User: What is the target?

Expert: It is a histidine phosphatase family protein from Kribbella, possibly a single domain of it.

User: The binder is a 93-residue minibinder.
Target sequence: MSRTELVLLRHGESLWNAEDRYQGQMGTGLSAFGQQQAKEAAEYLRAADFDQIVASDLQRVTETLQPYLDSGDLPAVRVDRRWREIDVGSWGGRTFADVYAAEPGVVEAFGRGEDVARGGGETFAQLRERVWDAIREIAGSGAGRVLVVTHGGPIRVATASTLRLPPGGEVLLDPPVNCSLTTIQVDDLLAVTTLTAYNVPTSGTASTEEQPA
Starting binder sequence: DLKDLDKEFRKDMKELIKYALRNLERNRENNKFIISAIIEFVAMRSLLEALKDDEDSDDAKKYLIEKHKKFIESFKKKLKEDKKDKDKDDDDD
Where is the site?

Expert: It spans the target's helical Gly111 and Arg112, the helix and loops from Thr162 to Asp174, and strand residues from Val192 to Tyr198. The starting binder has no reliable pose there. Every structure and binding effect described here is a computational prediction, not a measurement.

User: Is isoleucine in place of the binder's Arg10, in helix 1, a gain-of-affinity substitution?

Expert: No, predicted affinity is about unchanged, so Arg10 stays. Neither version docks convincingly, leaving no contacts to compare.

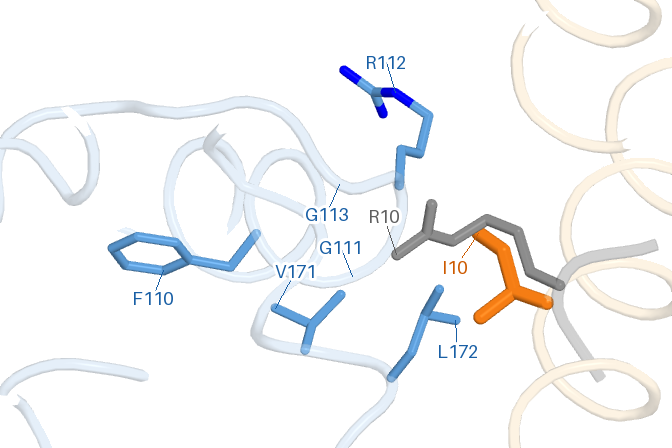
Isoleucine in place of Arg10 near target Gly111 and Arg112, with the old side chain gray, the new one orange and target residues blue. These views use one predicted model apiece and draw its polar contacts as dashes; some don't hold up in repeat predictions, and the text doesn't count them.

User: Does the mutant with phenylalanine in place of Leu21, in helix 1, hold the target more tightly?

Expert: Seemingly not; its predicted grip loosens, and Leu21 stays. Both poses are too uncertain to show why.

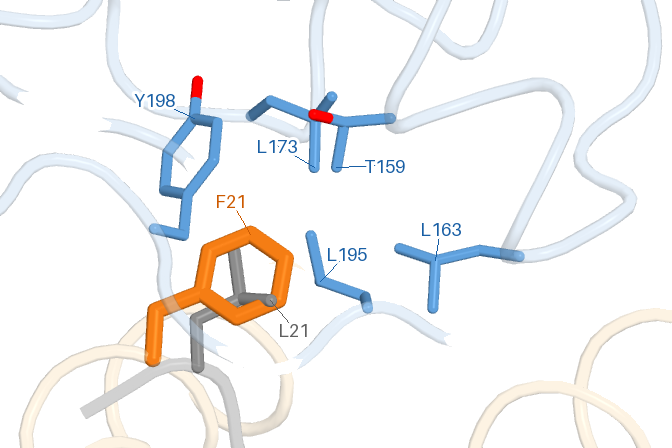
Phenylalanine in place of Leu21, with target Leu163 and Tyr198.

User: How would binding shift with lysine in place of the binder's Arg10?

Expert: It is predicted to weaken, so arginine stays. Lysine preserves the charge, but without a settled pose, contacts cannot explain the drop.

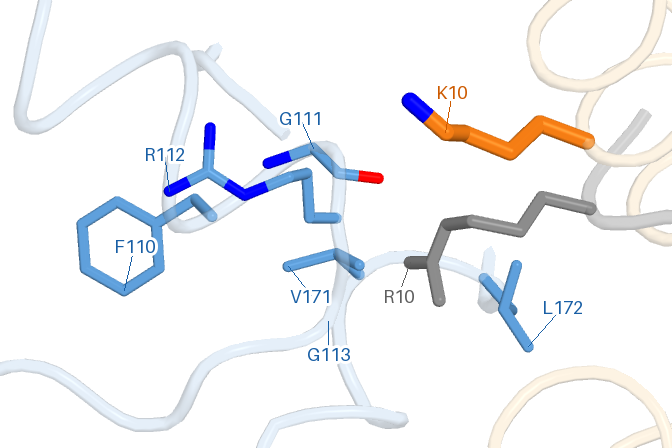
Lysine in place of Arg10, with target Gly111 and Arg112.

User: True or false: aspartate in place of Ile39, in binder helix 2, would outperform the running best.

Expert: True, by a wide predicted margin, and this becomes the running best. The binder now has a credible pose, yet Asp39 makes no steady target contact. Trading a hydrophobic side chain for a charged one may discourage competing arrangements, though the contacts do not establish that.

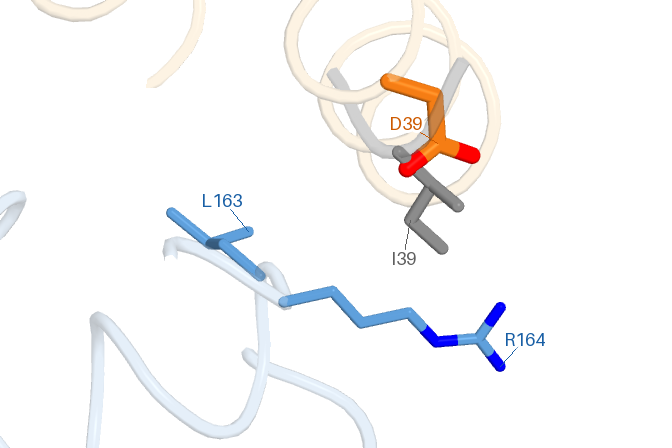
Aspartate in place of Ile39, with target Leu163 and Arg164.

User: Does phenylalanine in place of Ile34, in binder helix 2, reduce affinity?

Expert: Yes, predicted affinity falls sharply, and Ile34 stays. Isoleucine rests against the target's Leu163, whereas the mutant has no dependable pose. The ring is probably too bulky for this hydrophobic contact.

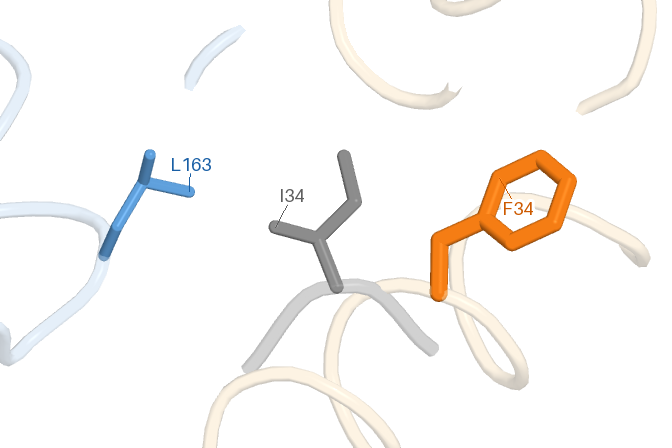
Phenylalanine in place of Ile34, with target Leu163.

User: Predict the direction in which lysine in place of Glu49, in binder helix 2, shifts affinity.

Expert: Upward; predicted affinity rises, and Lys49 joins Asp39 in the running best. Neither side chain touches the target consistently, so any benefit of reversing the charge is presumably indirect.

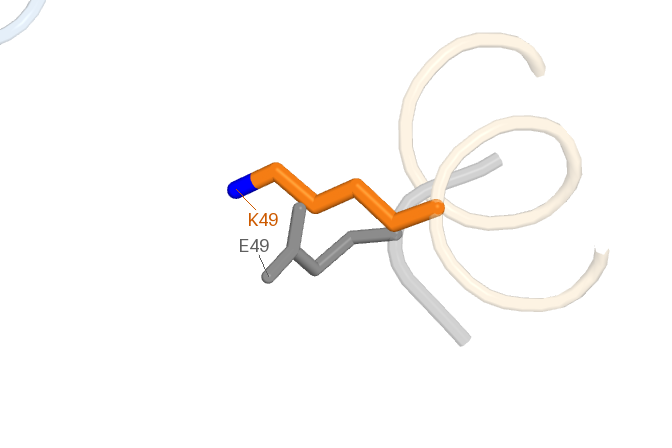
Lysine in place of Glu49, with no target residue close enough to draw.

User: On this background, is phenylalanine in place of the binder's Leu21 a gain-of-affinity substitution?

Expert: No, it greatly reduces predicted affinity, and leucine stays. Leu21 lies against the target's Tyr198, but with phenylalanine the pose becomes uncertain. A flat, rigid ring may fit poorly where branched leucine sits.

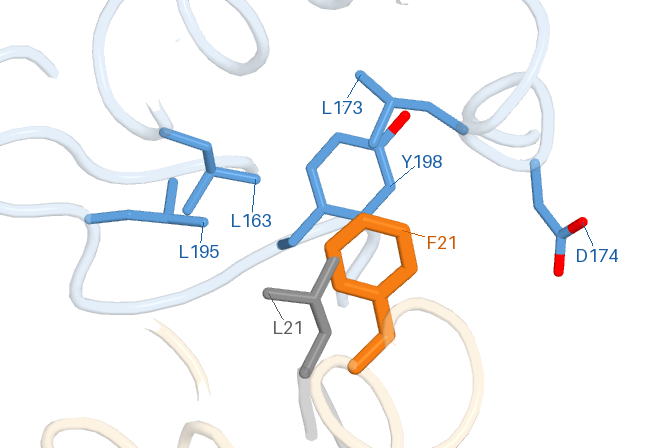
Phenylalanine in place of Leu21, with target Leu173, Leu195 and Tyr198.

User: Does the mutant with tryptophan in place of Lys14, in helix 1, hold on more tightly?

Expert: Seemingly not; its modelled grip loosens greatly, so Lys14 stays. Lysine leans on the target's Leu172, presumably through its slender hydrocarbon stem. The mutant has no reliable pose, suggesting too little room for tryptophan's double ring.

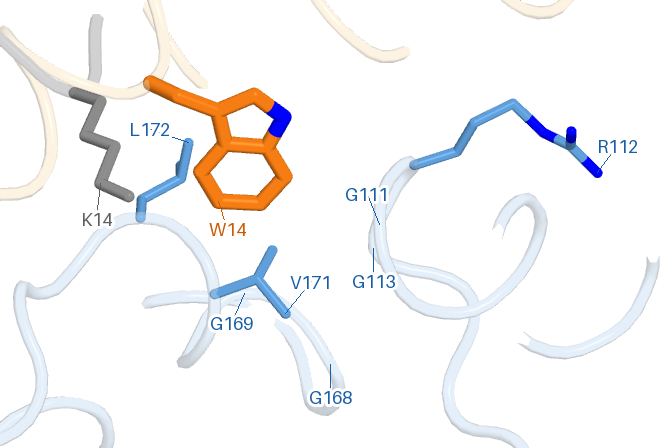
Tryptophan in place of Lys14, overlaid on the earlier pose, with target Val171 and Leu172.

User: How would binding shift with tyrosine in place of Leu24, in the binder's loop?

Expert: It is expected to weaken greatly, and Leu24 stays. Leucine covers the target's Leu195, Thr196 and Ala197. Tyrosine gives up Ala197 but hydrogen-bonds to the Leu195 backbone. Meanwhile, binder Asn31 loses its packing against Leu195 and its hydrogen bond to that backbone, and binder Arg10 loses its bond to the target's Gly111 backbone. The new bond seems to come at the cost of established ones.

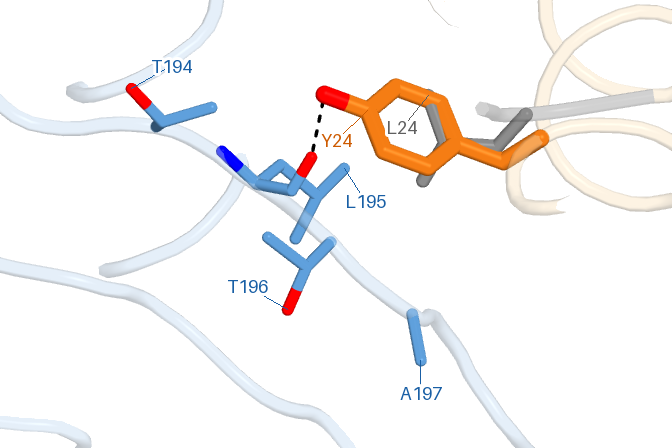
Tyrosine in place of Leu24, with target Leu195, Thr196 and Ala197.

User: True or false: tyrosine in place of Lys18, in binder helix 1, would outperform the running best.

Expert: False, it is predicted to bind far more weakly, so Lys18 stays. Lysine touches the target's Asp174 and forms a salt bridge with it. Neutral tyrosine cannot supply that charge pairing, which may be why the mutant lacks a settled pose.

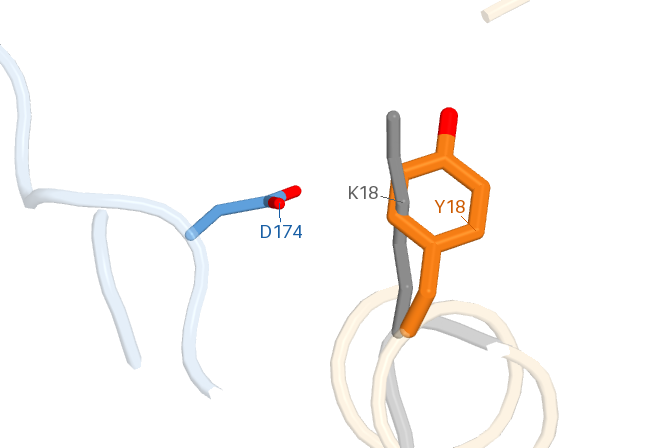
Tyrosine in place of Lys18, with target Asp174.

User: Does histidine in place of Asn31, in binder helix 2, reduce affinity?

Expert: No, it leaves predicted affinity about as is, and Asn31 stays. Both side chains touch the target's Thr194 and Leu195 and hydrogen-bond to the Leu195 backbone. Histidine also reaches the target's Thr162, to no evident benefit.

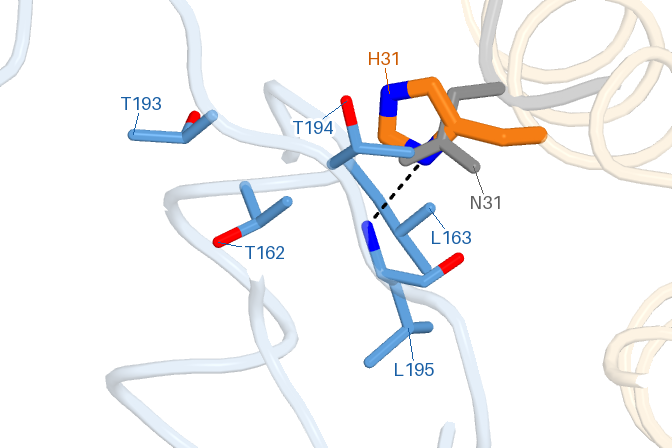
Histidine in place of Asn31, with target Thr162, Thr194 and Leu195.

User: Which way does phenylalanine in place of Ile17, in binder helix 1, shift affinity?

Expert: Downward; predicted affinity drops steeply, and Ile17 stays. Isoleucine nestles against the target's Leu172, while the mutant docks unreliably. Both side chains are hydrophobic, so size or shape is the likely problem.

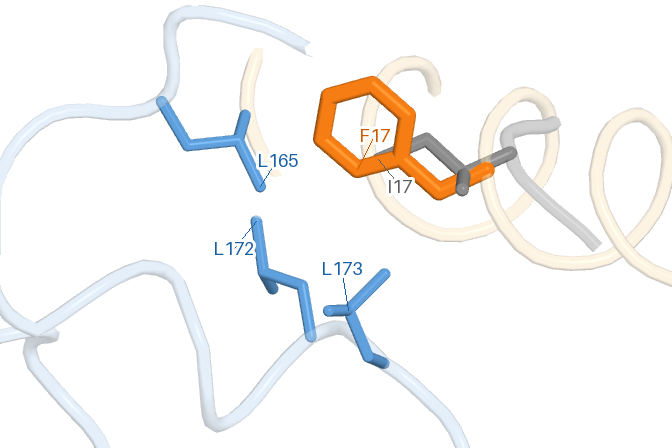
Phenylalanine in place of Ile17, with target Leu165, Leu172 and Leu173.

User: Is tyrosine in place of Arg26, in the binder's loop, a gain-of-affinity substitution?

Expert: Yes, predicted affinity improves, and Tyr26 enters the running best. Arginine only grazes the target's Thr196, whereas tyrosine lies across Leu195, Thr196 and Ala197, taking over those contacts from binder Leu24. A broad ring seems to suit this strand when presented from position 26, though not from position 24.

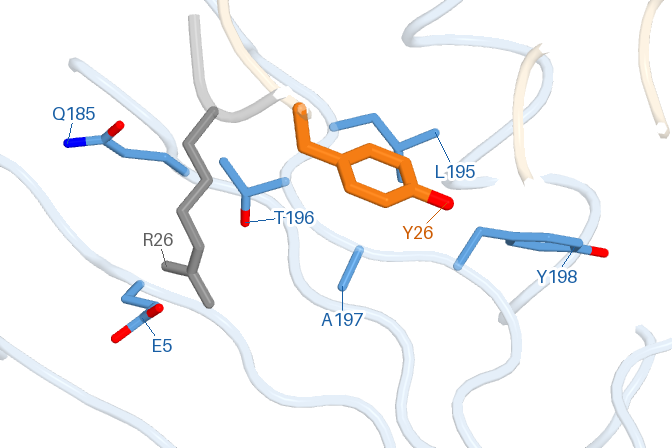
Tyrosine in place of Arg26, with target Leu195, Thr196 and Ala197.

User: With Tyr26 present, does the mutant with histidine in place of Asn31 hold on more tightly?

Expert: Seemingly not; its predicted grip loosens, and Asn31 stays. Histidine again adds the target's Thr162 to the contacts with Thr194 and Leu195, but now misses asparagine's hydrogen bond to the Leu195 backbone. Together, the two histidine mutants suggest that this bond matters more than extra contact.

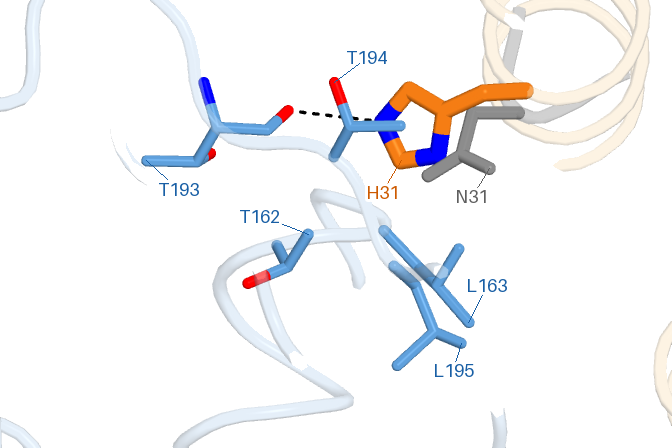
Histidine in place of Asn31, with target Thr162, Thr194 and Leu195.

User: How would binding shift with aspartate in place of the binder's Leu21?

Expert: It is predicted to weaken drastically, so Leu21 stays. Leucine's contact with the target's Tyr198 gives way to an uncertain pose. Burying a charge among hydrophobic residues is costly, and since phenylalanine also fares badly, this position seems to need leucine's shape as well as its hydrophobicity.

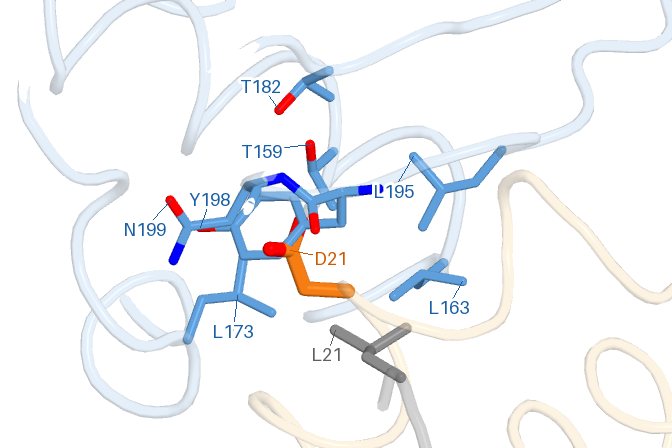
Aspartate in place of Leu21, overlaid on the earlier pose, with target Leu163, Leu173 and Tyr198.

User: Which design is best overall?

Expert: The one carrying Tyr26, Asp39 and Lys49. It has a confidently modelled interface and is predicted to bind far better than the starting binder.
Final sequence: DLKDLDKEFRKDMKELIKYALRNLEYNRENNKFIISAIDEFVAMRSLLKALKDDEDSDDAKKYLIEKHKKFIESFKKKLKEDKKDKDKDDDDD

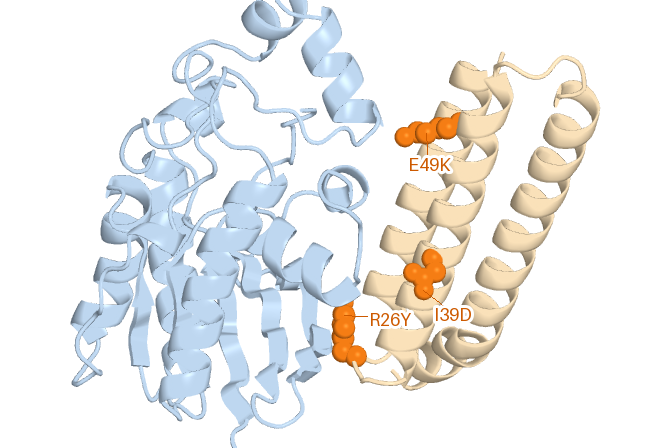
The whole final complex, with the target pale blue, the binder pale orange and the side chains that differ from the start as orange spheres.

User: What does this target want from a binder?

Expert: The predictions favor a mostly aliphatic surface with a few polar anchors. In binder helix 1, that means slender Lys14 and branched Ile17 against target Leu172, Leu21 against target Tyr198, and positive Lys18 paired with target Asp174. Binder Arg10 touches target Arg112 and bonds to the Gly111 backbone. The target's strand favors an aromatic ring at binder position 26 and a side chain at 31, preferably asparagine, that hydrogen-bonds to the Leu195 backbone.

In helix 2, binder Ile34 meets target Leu163. Binder Ile35, Ile38, Phe41 and Val42 extend the packing over target Leu163 to Pro166 and Leu172, and binder Arg45 bonds to the target's Arg112 backbone, though these positions are untested by substitution. Aspartate at binder position 39 and lysine at 49 are favored despite making no steady contact.

The predictions argue against aromatic rings at binder positions 14, 17, 18, 21, 24 and 34, a negative charge at 21, and new contacts that cost existing hydrogen bonds to the target's backbone.